# Fitting a nanobody to a FeoA-like domain

An arginine on one of the target's helices sits at the heart of this site, with histidines, a leucine and a loop proline around it. What should a binder offer such a mixture of charge and grease? The target is a ferrous iron transporter FeoA-like domain-containing protein from Pseudomonadota, and the binder is a nanobody.

Target sequence: MLTLDAIPIGQHVRMVGFRHQAQGFRHKLLAMGLTPGVIMKIVRLAPLGDPVQVMLRGYTLSLRKKECQQIEVEYADGNTQQQDNTSNTSAVNACFSR

Starting nanobody: QVQLQESGGGLVQAGGSLRLSCAVSGSISNIYFTDWYRQAPGKQRELVASLANNGRTDYADSVKGRFTITRDNAKNTVYLQMNSLKPEDTAVYYCHADVTLRSNPGRVYEYWGQGTQVTVSS

Folding the sequences together gives this model.
């Protein structure tokens, strides 16, 4: 099983689902657009690997490494057919945490 | 605009069975998760069973092997089959869903049912 925390910078993945340990933050991530089927790309890692910046739906989210460990993904062969074709450079500065 | 209607609760003796139903209605474009939660008196609400739109299920350890969540897509209804019931299963059971609406398919909303009482006598 492949999780988001194992994905190299620049790779495109498709979100498949959440692991069981995500139940405490599943709704928050869904509300921010992290839904099954979305195409994501790892854009940036902080120097210590936490937080992780992920592009999806034309915007950027900052995720904790622990959150990434609970997000199941599959490689999308570099295909970004969904919302990744925008030139939007805006970033969401808020980290997802409690 | 979205309604979750629970049914099937009641009083049952230990060892018995009940089937809860949650009918989901409204202008929904997608249902990502449908869940059953329960809350016993004096306890925190806990996730009992979850069904993802891809068919994946998840259960609390205390109910594994006894409870089964299923969905009838034609009726847009989710069921919780509860077998081998124990007095500690006594709680109010709530249906919950994470959905998108036809009016705003880019935003995920959550909805709760009003709850149905399940009482298991010893």
């Amino acid at each position: 099983m492949l999780t988001l925390d194992a994905i190299p910078i620049g790779q495109h993945v498709r979100m498949v689902g959440f692991r069981h340990q995500a139940q405490g933050f599943r709704h928050k991530l869904l509300a921010m657009g992290l839904t099954p089927g979305v195409i994501m790309k790892i854009v940036r890692l902080a120097p210590l690997g936490d937080p992780v910046q992920v592009m999806l739906r034309g915007y950027t989210l900052s995720l904790r490494k622990k959150e990434c460990q609970q997000i199941e993904v599959e490689y999308a062969d570099g295909n970004t057919q969904q919302q990744d074709n925008t030139s939007n450079t805006s970033a969401v500065n808020a980290c997802f945490s409690r | 605009q979205v309604q979750l209607q629970e049914s099937g609760g009641g009083l049952v003796q230990a060892g018995g069975s009940l089937r809860l139903s949650c009918a989901v209605s409204g202008s929904i474009s997608n249902i990502y998760f449908t869940d059953w939660y329960r809350q016993a008196p004096g306890k925190q609400r806990e996730l009992v069973a979850s069904l993802a739109n891809n068919g994946r299920t998840d259960y609390a350890d205390s109910v594994k092997g006894r409870f089964t969540i299923t969905r009838d897509n034609a009726k847009n209804t989710v069921y919780l089959q509860m077998n081998s019931l124990k007095p500690e299963d006594t709680a109010v059971y709530y249906c919950h869903a994470d959905v998108t609406l036809r009016s705003n398919p880019g935003r995920v909303y959550e909805y709760w049912g009003q709850g149905t009482q399940v009482t298991v006598s010893s």

Every structure and outcome here comes from computation, with nothing measured at the bench. Numbering runs sequentially along each chain, rather than by an antibody scheme.

At the start, binder D35 and D98 form salt bridges with target R26, and binder S50 hydrogen-bonds to it. Binder Y32 and F33 cover nonpolar surface nearby, while binder R56 pairs with target E72. Each candidate carries swaps in the binder and is compared with the parent sequence, the best design so far.

## 1. What is the expected binding outcome of F33D + D58S + Y59L?

Probably diminished binding, with no reliable placement on the target. In the parent, F33 in CDR1 rests against target F18, R26 and L30. In CDR2, D58 hydrogen-bonds to target H20, which binder Y59 only grazes. Replacing a sheltered ring with a charge is the likeliest cost, though no swap is isolated.

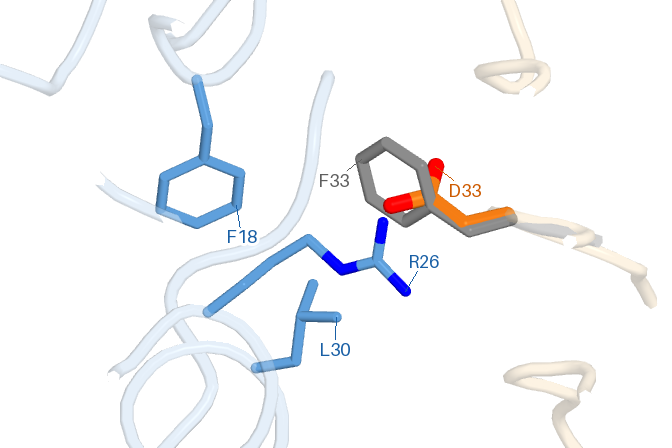
F33D is laid onto the earlier pose beside target F18, R26 and L30, with the old side chain gray, the new one orange and the target's residues blue. Dashes in these pictures mark polar contacts in a single prediction; a bond that most other predictions lack is treated as absent in the text.

## 2. How does R56G + D98F look for binding?

Poor: predicted binding deteriorates, and the placement becomes uncertain. Glycine cannot keep the CDR2 salt bridge to target E72. Phenylalanine in CDR3 might suit target L30, but it cannot replace the aspartate's polar bonds to target R26 and H27.

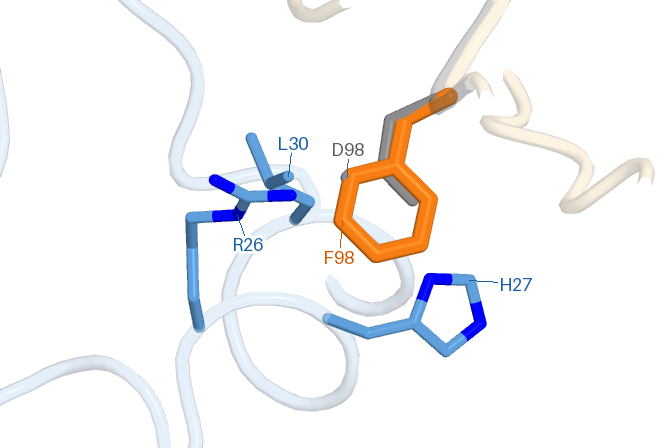
D98F is laid onto the earlier pose near target R26, H27 and L30.

## 3. Is N53S + N54V + D98Q affinity-enhancing, affinity-reducing or affinity-neutral?

Strongly affinity-enhancing, in the prediction. In CDR2, N54 only brushed target V16, whereas valine nestles against both V16 and P36, a good nonpolar match. S53 makes a faint new contact with that proline. Q98 trades the salt bridge to target R26 for a hydrogen bond and stays against L30, but loses the bond to H27.

Elsewhere, binder Y32 reaches target L30, binder F33 reaches target G17, and framework L47 gains a backbone hydrogen bond to target H20. The whole face seems to seat better, and the swaps share the credit. This candidate becomes the parent sequence.

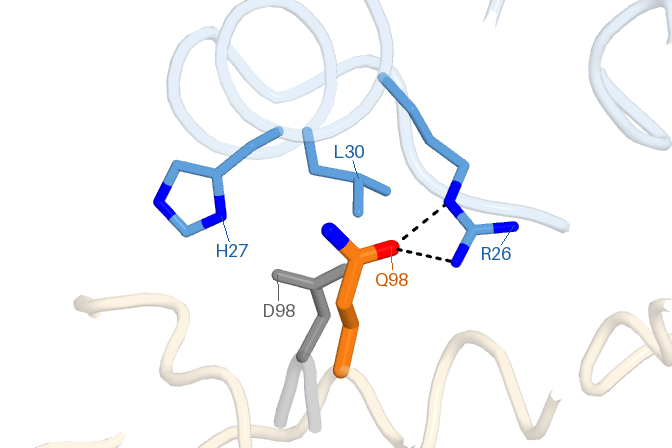
D98Q is shown with target R26, H27 and L30.

## 4. Does F33G + D35W + E110L give the target a stronger partner?

No, a far weaker one is predicted, with no dependable docking. Glycine removes the ring lying among target G17, F18, R26, L30 and P36. Tryptophan puts bulk where CDR1 had a salt bridge to R26, and leucine in CDR3 cannot hydrogen-bond to target H27 as E110 does. Any of these could be costly.

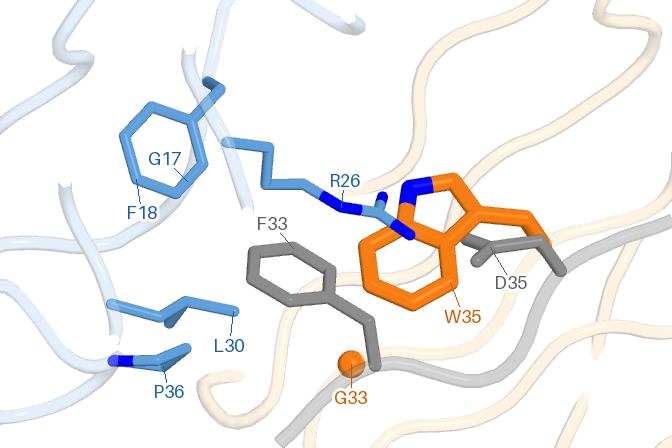
F33G and D35W are laid onto the earlier pose among target G17, F18, R26, L30 and P36.

## 5. Would F33E + Y59I be a gain or a loss for binding?

A large predicted loss, and the model cannot settle on a complex. Binder Y59 hardly meets the target, so suspicion falls on position 33. An acid near target R26 sounds attractive, but the ring's other neighbours are mostly nonpolar and would probably compensate poorly for burying a charge.

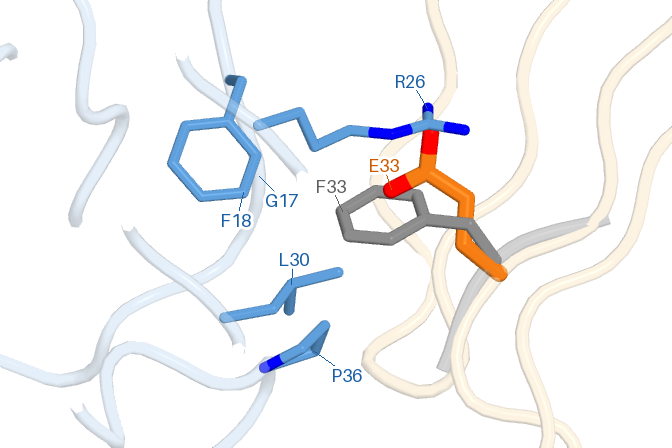
F33E is laid onto the earlier pose among target G17, F18, R26, L30 and P36.

## 6. What should we expect of R56G + Q98D?

Probably diminished binding. D98 restores a salt bridge to target R26, but G56 gives up the one to E72 and most of the contact with V16. Binder D58 gains contacts with target R19 and the H20 backbone, yet now lies near the like charge of E72. Binder L47 also loses its bond to H20. The arginine may have been buffering two acids as well as making contacts.

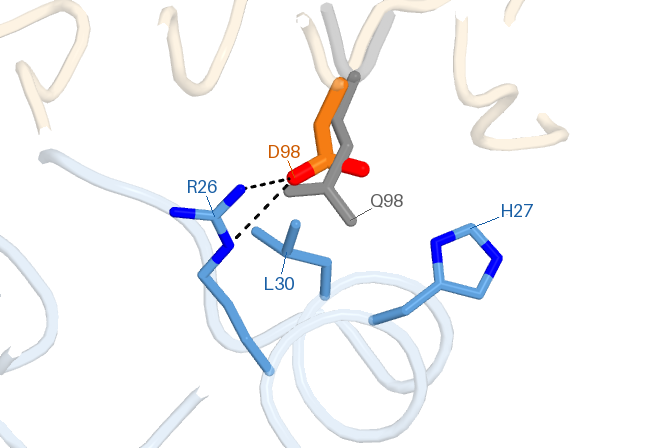
Q98D is shown with target R26, H27 and L30.

## 7. How does D58T + V108L look for binding?

Very poor: predicted binding falls sharply, and no trustworthy arrangement emerges. In the parent, D58 bonds to target H20, and V108 in CDR3 leans on target H27 and L30. Both swaps look mild, since threonine can still hydrogen-bond and leucine is still nonpolar. Their branching may fit badly, but the contacts do not explain the drop.

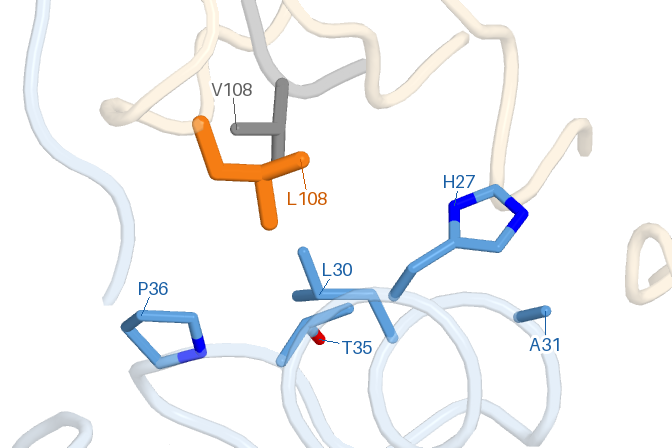
V108L is shown with target H27, L30, A31, T35 and P36.

## 8. How would you categorise the effect of Y32W + E110S on affinity?

Affinity-enhancing, as modelled. W32 meets the same target residues as the tyrosine, L30, T35 and P36, and its broader ring plausibly covers them better. S110 gives up the glutamate's hydrogen bond and only skims target H27, but binder Q98 now bonds to that histidine. Both swaps pass into the parent sequence.

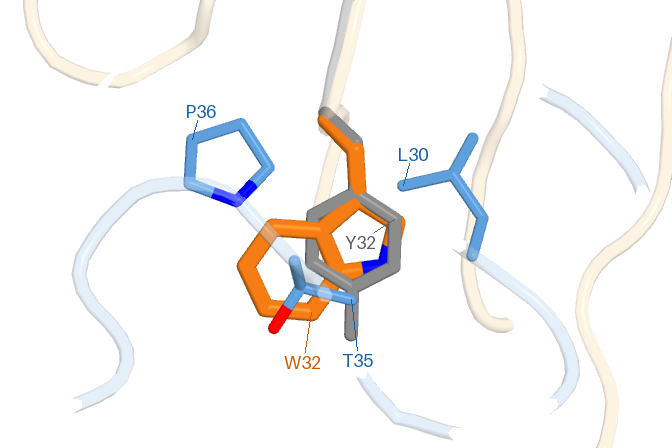
Y32W is shown with target L30, T35 and P36.

## 9. Does A52D + R56D make a stronger partner than the parent sequence?

No, a much weaker one by prediction, and its position is unresolved. A52 in CDR2 sits against target P36, which offers a carboxylate no partner. D56 reverses the charge facing target E72, presumably turning attraction into repulsion.

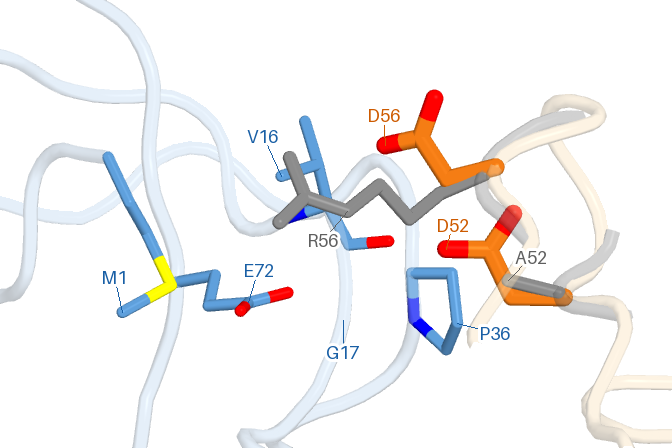
R56D and A52D are laid onto the earlier pose near target M1, V16, G17, P36 and E72.

## 10. Would R56S + D58S + S110D be a gain or a loss?

A large computed loss, with the nanobody docking differently. The contacts these positions made with target V16, E72, H20 and H27 vanish. Instead, binder S56 lies against target Y59, binder S58 bonds to the backbone of target R57, and binder D110 grazes target S87. Losing the arginine may help unseat the binder, but the new contacts cannot tell us which swap is responsible.

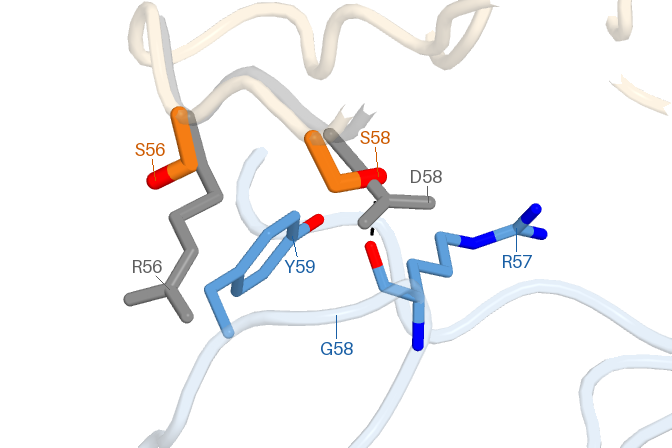
D58S and R56S are shown near target R57, G58 and Y59, with the old binder laid onto the new pose.

## 11. What binding outcome is expected from W32Y + V54N + Q98Y?

Probably much diminished binding, with no convincing placement. Two swaps restore starting residues, shrinking the ring over target L30, T35 and P36 and removing the valine from target V16 and P36. The starting design docks with both, so Y98 is a natural suspect. Like phenylalanine earlier, it puts a bulky ring where a slimmer polar side chain bonds to target R26 and H27.

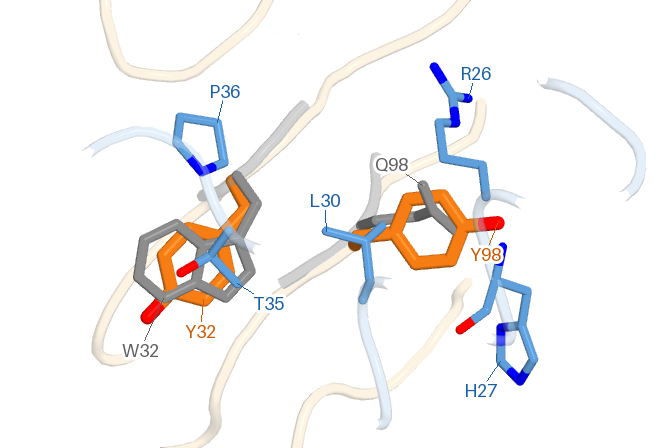
Q98Y and W32Y are shown with target R26, H27, L30, T35 and P36.

## 12. How does V54I + R56V look?

Poor, with predicted binding declining. I54 keeps the valine's contacts with target V16 and P36. V56, however, loses the salt bridge to target E72 and scarcely reaches V16. That is the likelier cost: arginine supplies both a long nonpolar stem and a charged tip, and valine has neither the reach nor the charge.

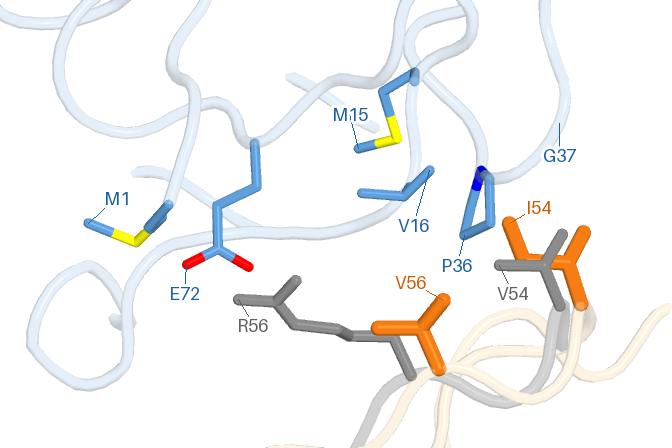
V54I and R56V are shown with target M1, M15, V16, P36, G37 and E72.

## 13. Does F33Y + D58S enhance affinity, reduce it or leave it alone?

It enhances predicted affinity. Y33 keeps a ring against target F18, R26 and P36, gives up contact with G17 and L30, and adds a hydrogen bond to the F18 backbone, presumably through its hydroxyl. S58 holds target H20 as the aspartate did, and framework A60 gains a backbone bond to H20.

D58S also appears in candidates 1 and 10, so their losses probably owe more to the accompanying swaps. This pair joins the parent sequence.

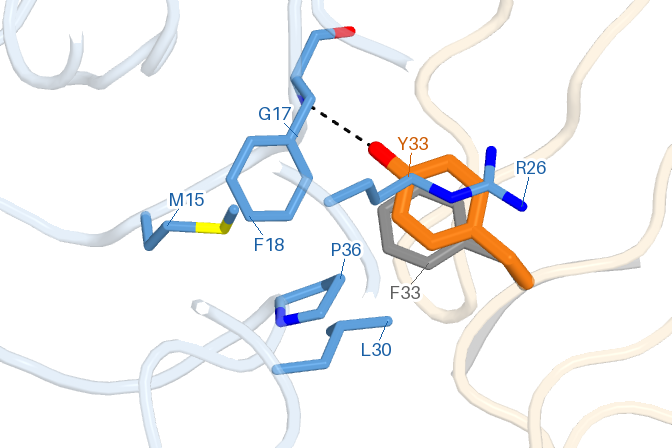
F33Y is shown with target M15, G17, F18, R26, L30 and P36.

## 14. Does A52V + Y59R offer the target a stronger partner?

No, a far weaker one in the model, and it docks differently. Position 52 leaves target P36 for target M32, G33 and Y59. Binder R59 finds no lasting contact, where the tyrosine brushed target H20. Valine is nonpolar like alanine, so the trouble may be too little room beside the proline.

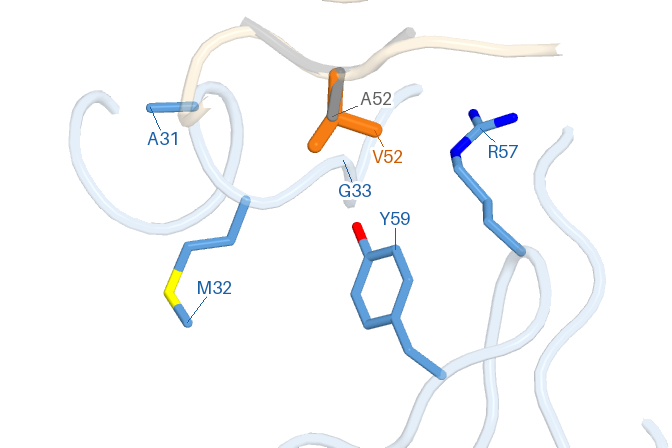
A52V is shown near target A31, M32, G33, R57 and Y59, with the old binder laid onto the new pose.

## 15. Is A52T + S110R a gain or a loss for binding?

A large predicted loss, again with an altered pose. T52 moves from target P36 to M32. In the current parent, S110 hydrogen-bonds to target H27, whereas R110 pairs with D84 in the target's tail. A new salt bridge evidently need not mean a better complex. Crowding at position 52 is again plausible, though the arginine may contribute.

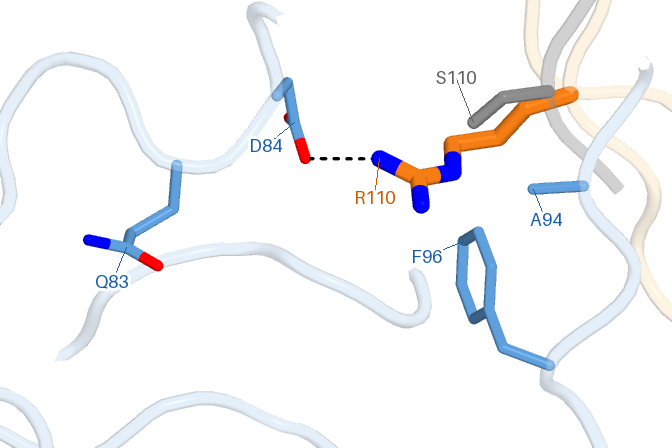
S110R is shown near target Q83, D84, A94 and F96, with the old binder laid onto the new pose.

## 16. What is the expected outcome of S53A + V108M?

Probably unchanged binding. A53 grazes target P36 just as serine does, and M108 covers the same target H27, L30 and A31 as valine, although binder W32 loses touch with L30. Position 108 can evidently accept a longer side chain, so size alone is unlikely to explain candidate 7. The parent sequence stays.

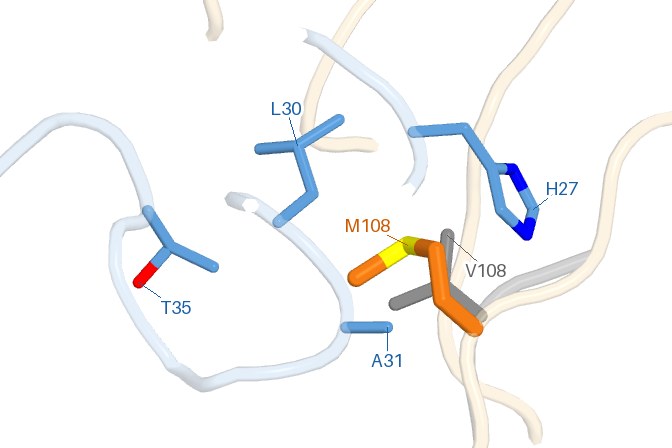
V108M is shown with target H27, L30, A31 and T35.

## What this target wants

The best design is candidate 13, carrying Y32W + F33Y + N53S + N54V + D58S + D98Q + E110S. Its interface is confidently modelled, and its predicted binding is far better than at the start.

Final nanobody: QVQLQESGGGLVQAGGSLRLSCAVSGSISNIWYTDWYRQAPGKQRELVASLASVGRTSYADSVKGRFTITRDNAKNTVYLQMNSLKPEDTAVYYCHAQVTLRSNPGRVYSYWGQGTQVTVSS

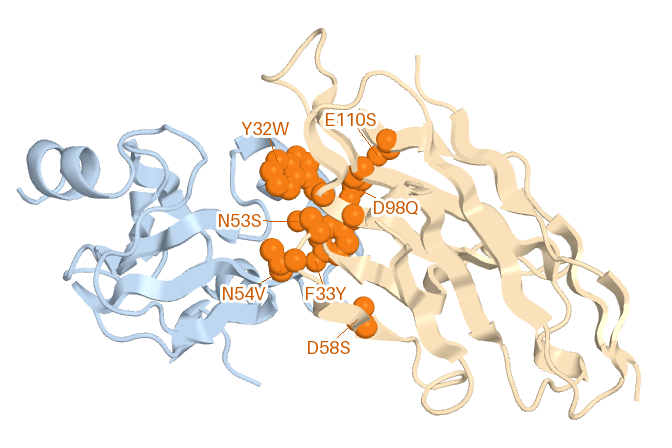
The final complex is shown with the target pale blue, the binder pale orange and the side chains that differ from the start as orange spheres.

Since swaps always come in groups, preferences at single positions are inferences. The predictions favor surrounding target R26 with polar partners: binder D35 for charge, and S50 and Q98 for hydrogen bonds, with Q98 also reaching target H27. They favor aromatic rings in CDR1, with W32 over target L30, T35 and P36, and Y33 bonding to the target F18 backbone.

In CDR2, they favor a small alanine at 52, a nonpolar valine at 54 against target V16 and P36, and arginine at 56 for target E72. Serine suffices at binder 58 and 110, facing target H20 and H27 respectively, while the framework backbone also holds H20. Valine or methionine at binder 108 suits the target's helix.

They disfavor acids or glycine at binder 33, aromatic rings at 98, anything tried that is larger than alanine at 52, and giving up R56.